Q: What surface does this minibinder cover on its target, a bacterial IPT/TIG domain-containing protein?

The target's sequence: MDFVLTSGDQAVFNPGFAPAIVVAPAGVLTGSGSATVSGLPVCVQGDEVSVVVTAAYTTPTFPQPGAGILTITGLAPDQVATMSTSGGRPVLLKGSTFQARMQVVAPASNPSSVDTVPVYSGAGTFITSNTVTRAG

The 81-residue starting binder: SPTVRVTVTRDGDMRRATIEFDDDRPTLFGPAGTLVRLRVDRAARRATLTLGDQGMTIDLPEDVDAPRVTAVPGARVRVID

A: It covers loops around the target's S34 to V42 and M83 to G88, plus both ends of the chain, M1 and V132 to G136. The binder mainly uses its third and sixth strands, mixing backbone hydrogen bonds with side-chain contacts. All structures and binding effects here are computed, not measured, and may be mistaken.

Q: Is a binder mutant with Q to V at position 54 and I to R at position 58 predicted to bind worse?

A: Yes, far worse. On the sixth strand, Q54 rests against the target's V132 and T133 and hydrogen-bonds to the backbone of R134, while I58 touches the target's A35. Valine cannot make that side-chain bond, and arginine brings charge to a nonpolar contact. Either could be responsible, and the mutant has no reliable placement. The start remains the working design.

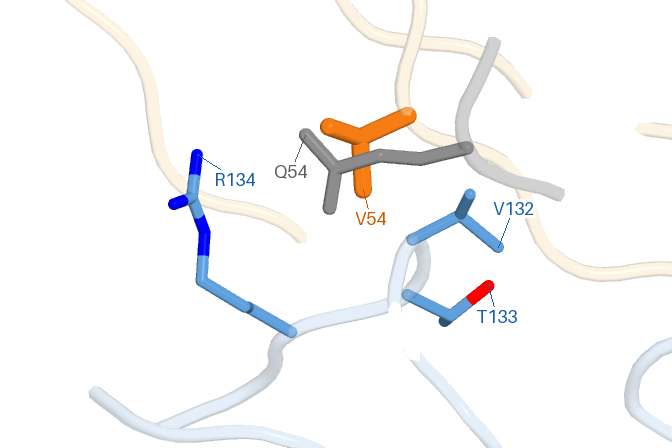
Q to V at position 54, with the old side chain in gray, the new one in orange and the target's V132, T133 and R134 in blue. These views use one predicted model apiece and draw its polar contacts as dashes; a bond that most other predictions lack is treated as absent in the text.

Q: True or false: R to F at position 16 is predicted to outperform the working design.

A: True, by a wide margin. On the second strand, R16 lies against the target's M83, and phenylalanine reaches M1 as well. An aromatic ring probably suits these greasy methionines better than a charged side chain does. The binder's F29 also gains the target's R134, though it and D23 give up some other contacts. F16 joins the working design.

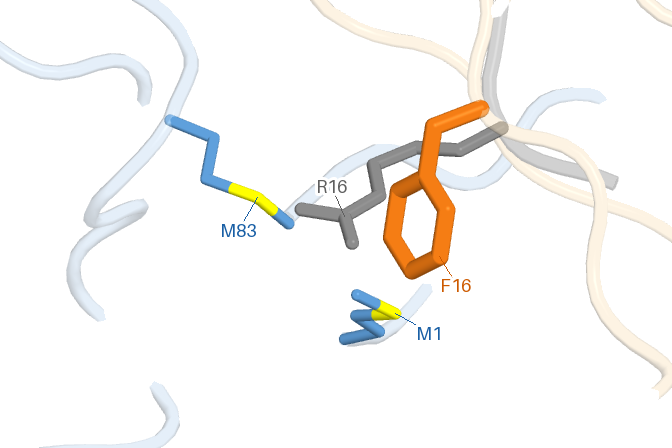
R to F at position 16, beside the target's M1 and M83.

Q: Evaluate D to E at position 24 with G to P at position 55: better, worse or equivalent?

A: A better binder, as modelled. D24, on the third strand, hydrogen-bonds to the target's S34, S86 and G87 backbone. The longer glutamate keeps these, reaches the backbone of A35 and nestles against S86. P55 preserves glycine's backbone bond to the target's T133 and may stiffen the sixth strand. Neither mutation can be credited alone, and both carry forward.

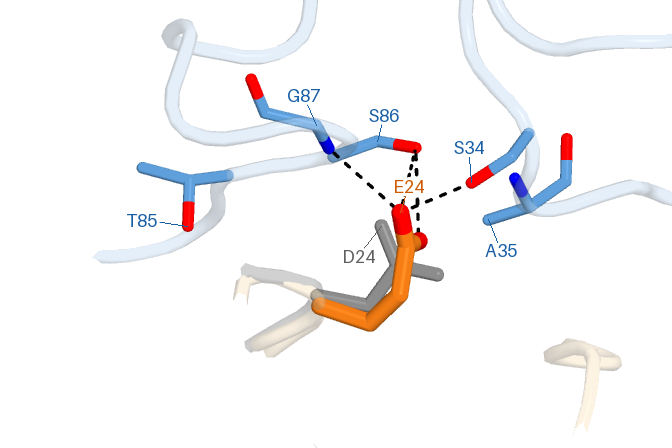
D to E at position 24, with the target's S34, A35, S86 and G87.

Q: Would swapping the working design for the mutant with F to W at position 29 improve predicted binding?

A: No, it is a large setback. F29, on the third strand, sits against the target's M1, R134 and A135. Tryptophan keeps only M1, suggesting that the larger ring cannot settle where the target's ends meet.

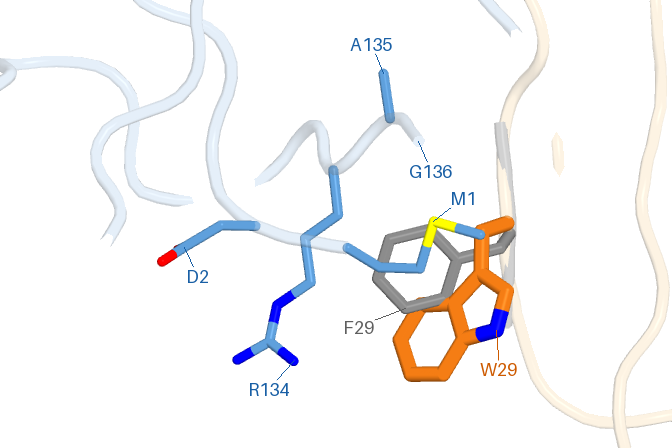
F to W at position 29, near the target's M1, R134 and A135.

Q: If I introduce E to W at position 24 and F to V at position 29, does predicted binding go down?

A: Yes, it drops sharply, and no trustworthy arrangement emerges. Tryptophan cannot reproduce glutamate's hydrogen-bond network, and valine offers the target's M1, R134 and A135 much less surface. The pair does not reveal each mutation's share.

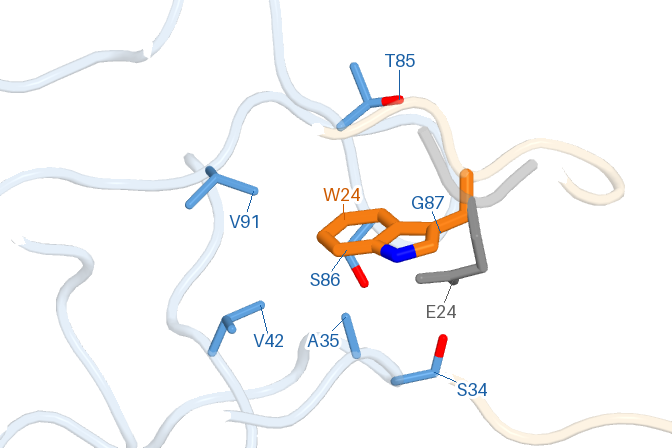
E to W at position 24, laid onto the earlier design's pose near the target's S34, A35, S86 and G87.

Q: Is the mutant with Q to W at position 54 expected to bind worse?

A: Yes, much worse. Glutamine touches the target's T133 and bonds to the R134 backbone. A bulky ring may not fit in place of that slender amide, though the mutant's position is too uncertain to tell.

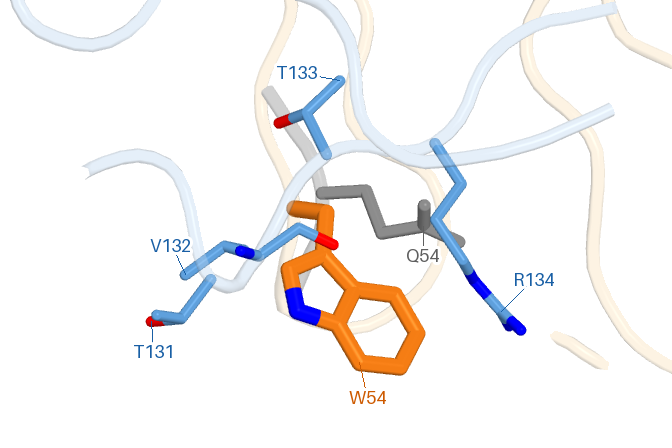
Q to W at position 54, overlaid on the earlier design's pose by the target's V132, T133 and R134.

Q: True or false: L to F at position 28 would beat the working design in the predictions.

A: False, it falls far short. L28, on the third strand, only grazes the target's T133, R134 and A135, but light contact need not mean spare room. The ring may crowd the interface or disturb the binder's fold; without a dependable model of the complex, the cause stays open.

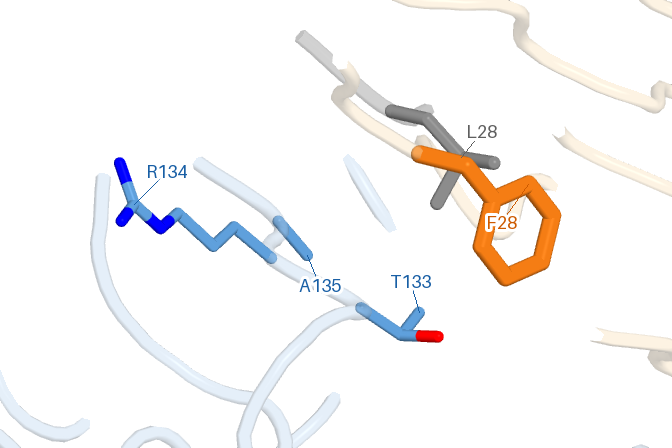
L to F at position 28, next to the target's T133, R134 and A135.

Q: How does Q to E at position 54 rate: better, worse or equivalent?

A: Far worse, by prediction. Glutamate keeps the bond to the target's R134 backbone, adds a salt bridge with that arginine and touches V132 through R134. Elsewhere, gains are mixed with losses, including the binder's F16 leaving the target's M1. The contacts do not readily explain so large a fall. One possibility is that stripping water from the charge costs more than the salt bridge repays.

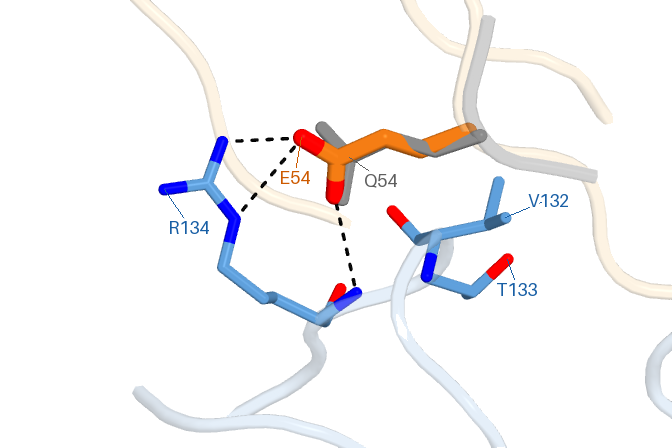
Q to E at position 54, with the target's V132, T133 and R134.

Q: Would moving to F to L at position 29 with D to H at position 59 improve modelled binding?

A: No, it is a major setback, with no credible docking. Leucine stays hydrophobic but lacks the flat face that F29 presents to the target. D59, on the sixth strand, only brushes the target's S34, yet its replacement could also contribute.

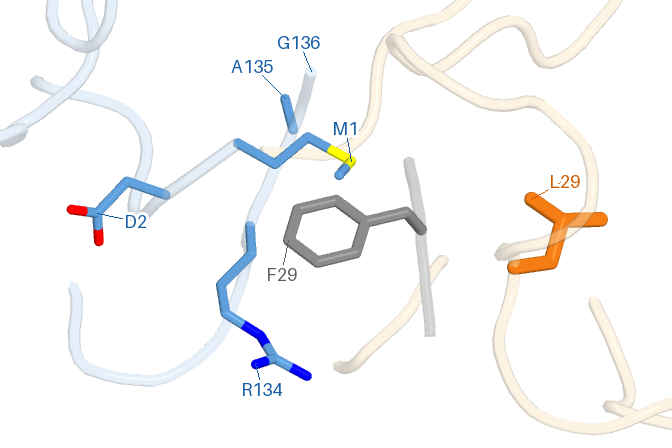
F to L at position 29, placed on the earlier design's pose near the target's M1, R134 and A135.

Q: If I introduce E to M at position 24, does computed binding fall?

A: Yes, steeply. Methionine finds the target's nonpolar A35 and V42 but forfeits glutamate's hydrogen bonds. The binder's neighboring D23 also loses its backbone bonds to the target's G87 and G88. Greasy contact apparently cannot replace this polar anchoring.

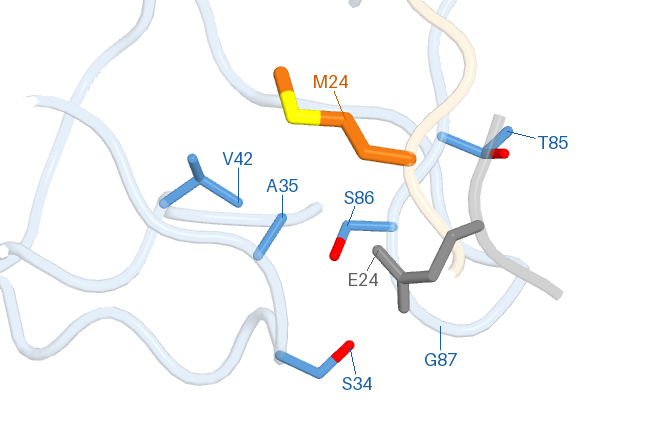
E to M at position 24, among the target's S34, A35, V42, S86 and G87.

Q: Is the mutant with E to S at position 24 predicted to bind worse?

A: Yes, far worse. Serine still bonds to the target's S34 and G87 backbone, but loses S86 and the A35 backbone. Polarity alone seems insufficient: a carboxylate reaches farther and accepts hydrogen bonds from several directions.

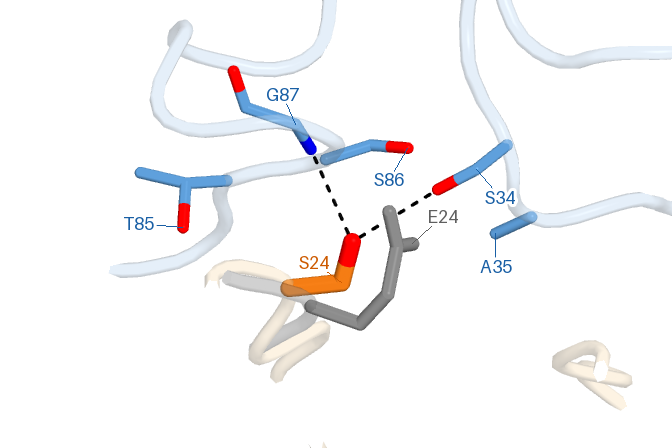
E to S at position 24, with the target's S34, A35, S86 and G87.

Q: True or false: F to N at position 29 is expected to outperform the working design.

A: False, it does far worse and cannot be placed with any certainty. A small polar amide is probably a poor substitute for a ring against the target's M1 and A135. With the tryptophan result, this suggests that both shape and hydrophobicity matter here.

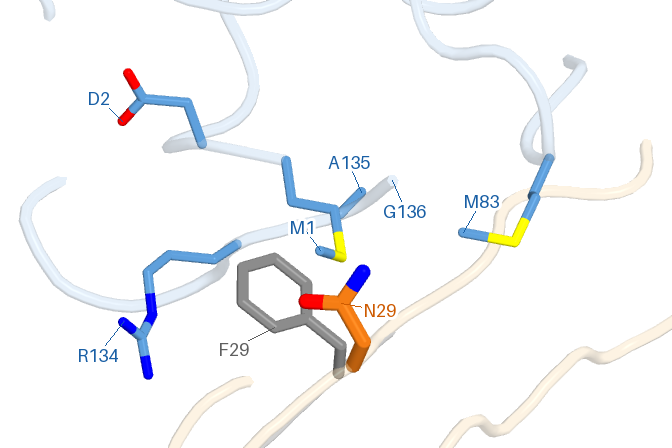
F to N at position 29, superimposed on the earlier design's pose near the target's M1, R134 and A135.

Q: Evaluate Q to N at position 54: better, worse or equivalent?

A: A worse binder, as predicted. The shorter amide touches the target's V132 and T133 and bonds to the backbone of V132 instead of R134. The binder's M56 also trades the target's V42 for A35. Glutamine's extra reach appears useful.

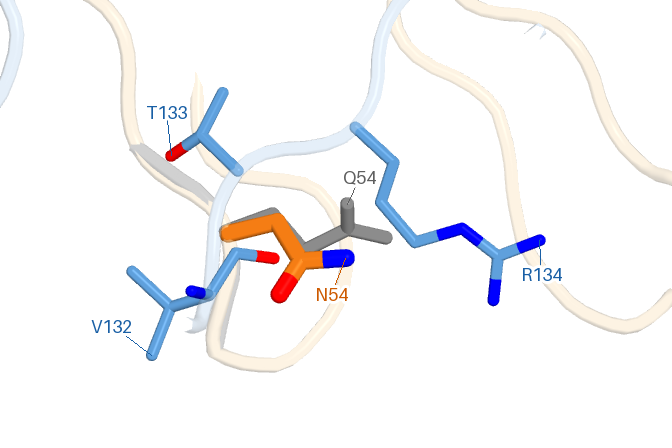
Q to N at position 54, beside the target's V132, T133 and R134.

Q: Would adopting P to L at position 26 improve predicted binding?

A: Yes, it is an improvement. P26, on the third strand, only skims the target's A35 and M83 to T85. Leucine makes firm contact with A35, and the binder's L28 now settles against the target's T133. Better nonpolar filling is a plausible reason, and removing proline may also relax the strand. L26 enters the working design.

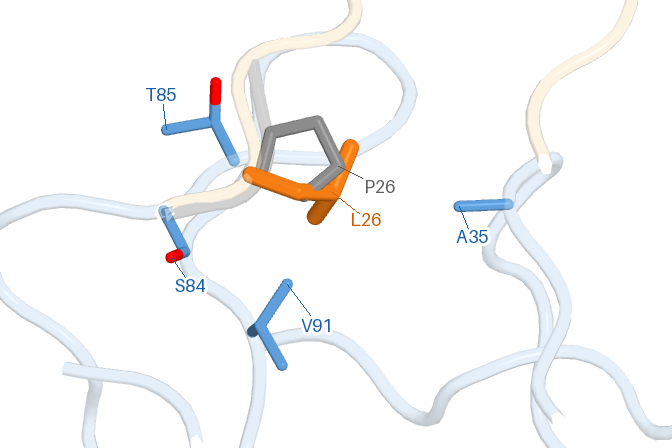
P to L at position 26, near the target's A35, S84, T85 and V91.

Q: If I introduce R to N at position 25, does modelled binding go down?

A: No, it holds about steady. Either residue on this third strand bonds backbone to backbone with the target's T85, which probably explains why the side chain matters little. The working design keeps R25.

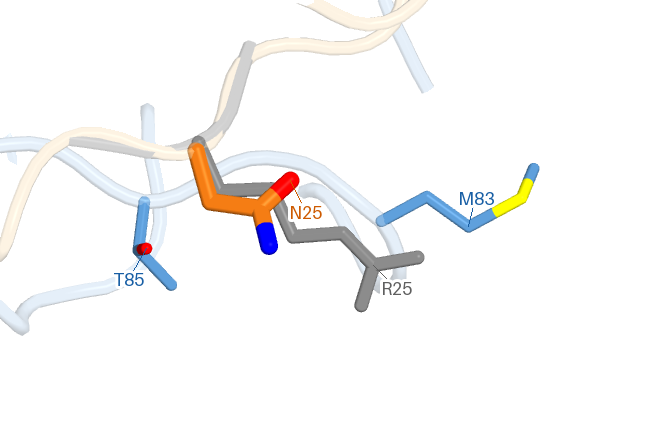
R to N at position 25, with the target's M83 and T85.

Q: Is the mutant with L to F at position 26 and Q to M at position 54 expected to bind worse?

A: Yes, worse. Phenylalanine extends beyond the target's A35 to V42, S84, V91 and A135. Methionine lies along the target's V132 to R134 but lacks glutamine's hydrogen bond, and the binder's F16, E24 and L28 each lose some contact. The broader packing does not pay off, though the blame cannot be assigned to either mutation alone.

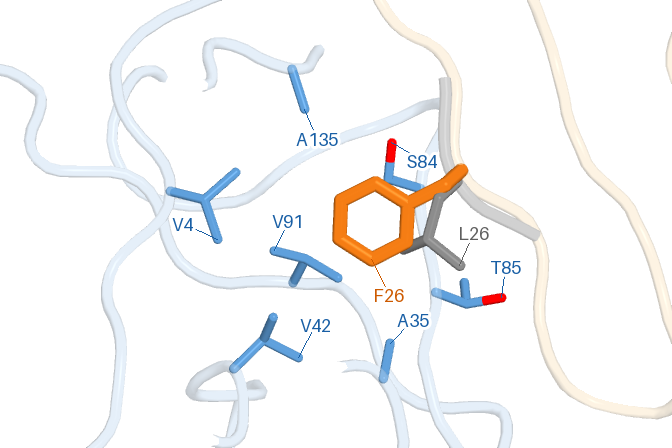
L to F at position 26, among the target's A35, V42, S84, V91 and A135.

Q: Which design comes out best overall?

A: The one carrying F16, E24, L26 and P55. It has a confidently modelled interface and is predicted to bind far better than the start.

Its sequence: SPTVRVTVTRDGDMRFATIEFDDERLTLFGPAGTLVRLRVDRAARRATLTLGDQPMTIDLPEDVDAPRVTAVPGARVRVID

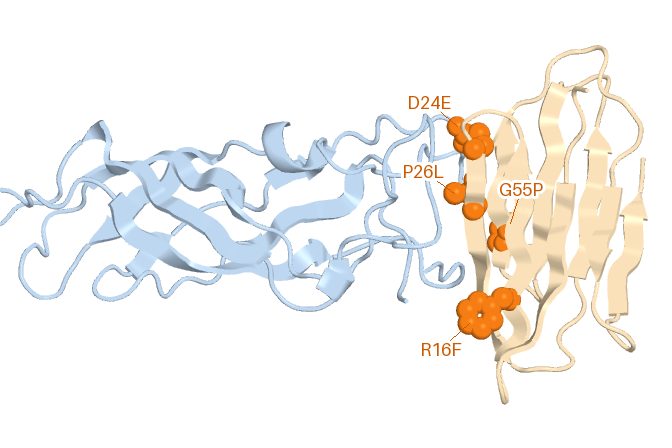
The whole final complex, with the target pale blue, the binder pale orange and the side chains that differ from the start as orange spheres.

Q: What does this target want from a binder?

A: The predictions favor hydrophobic side chains of the right size: phenylalanine at 16 against the target's M1 and M83, phenylalanine at 29 against M1, R134 and A135, and leucines at 26 and 28 against A35 and T133, respectively. They also favor a carboxylate at 24 for the target's S34, S86 and G87, and glutamine at 54 for its R134 backbone. Glutamate at 24 is supported only together with proline at 55.

Backbone hydrogen bonds from binder positions 23, 25, 27, 55 and 57 frame the interface, M56 covers the target's V37 and V42, and position 25 tolerates asparagine. The predictions argue against larger rings at 28 or 29, a small polar residue at 29, losing the carboxylate at 24, and a shorter, bulkier or acidic side chain at 54, even one that gains a salt bridge.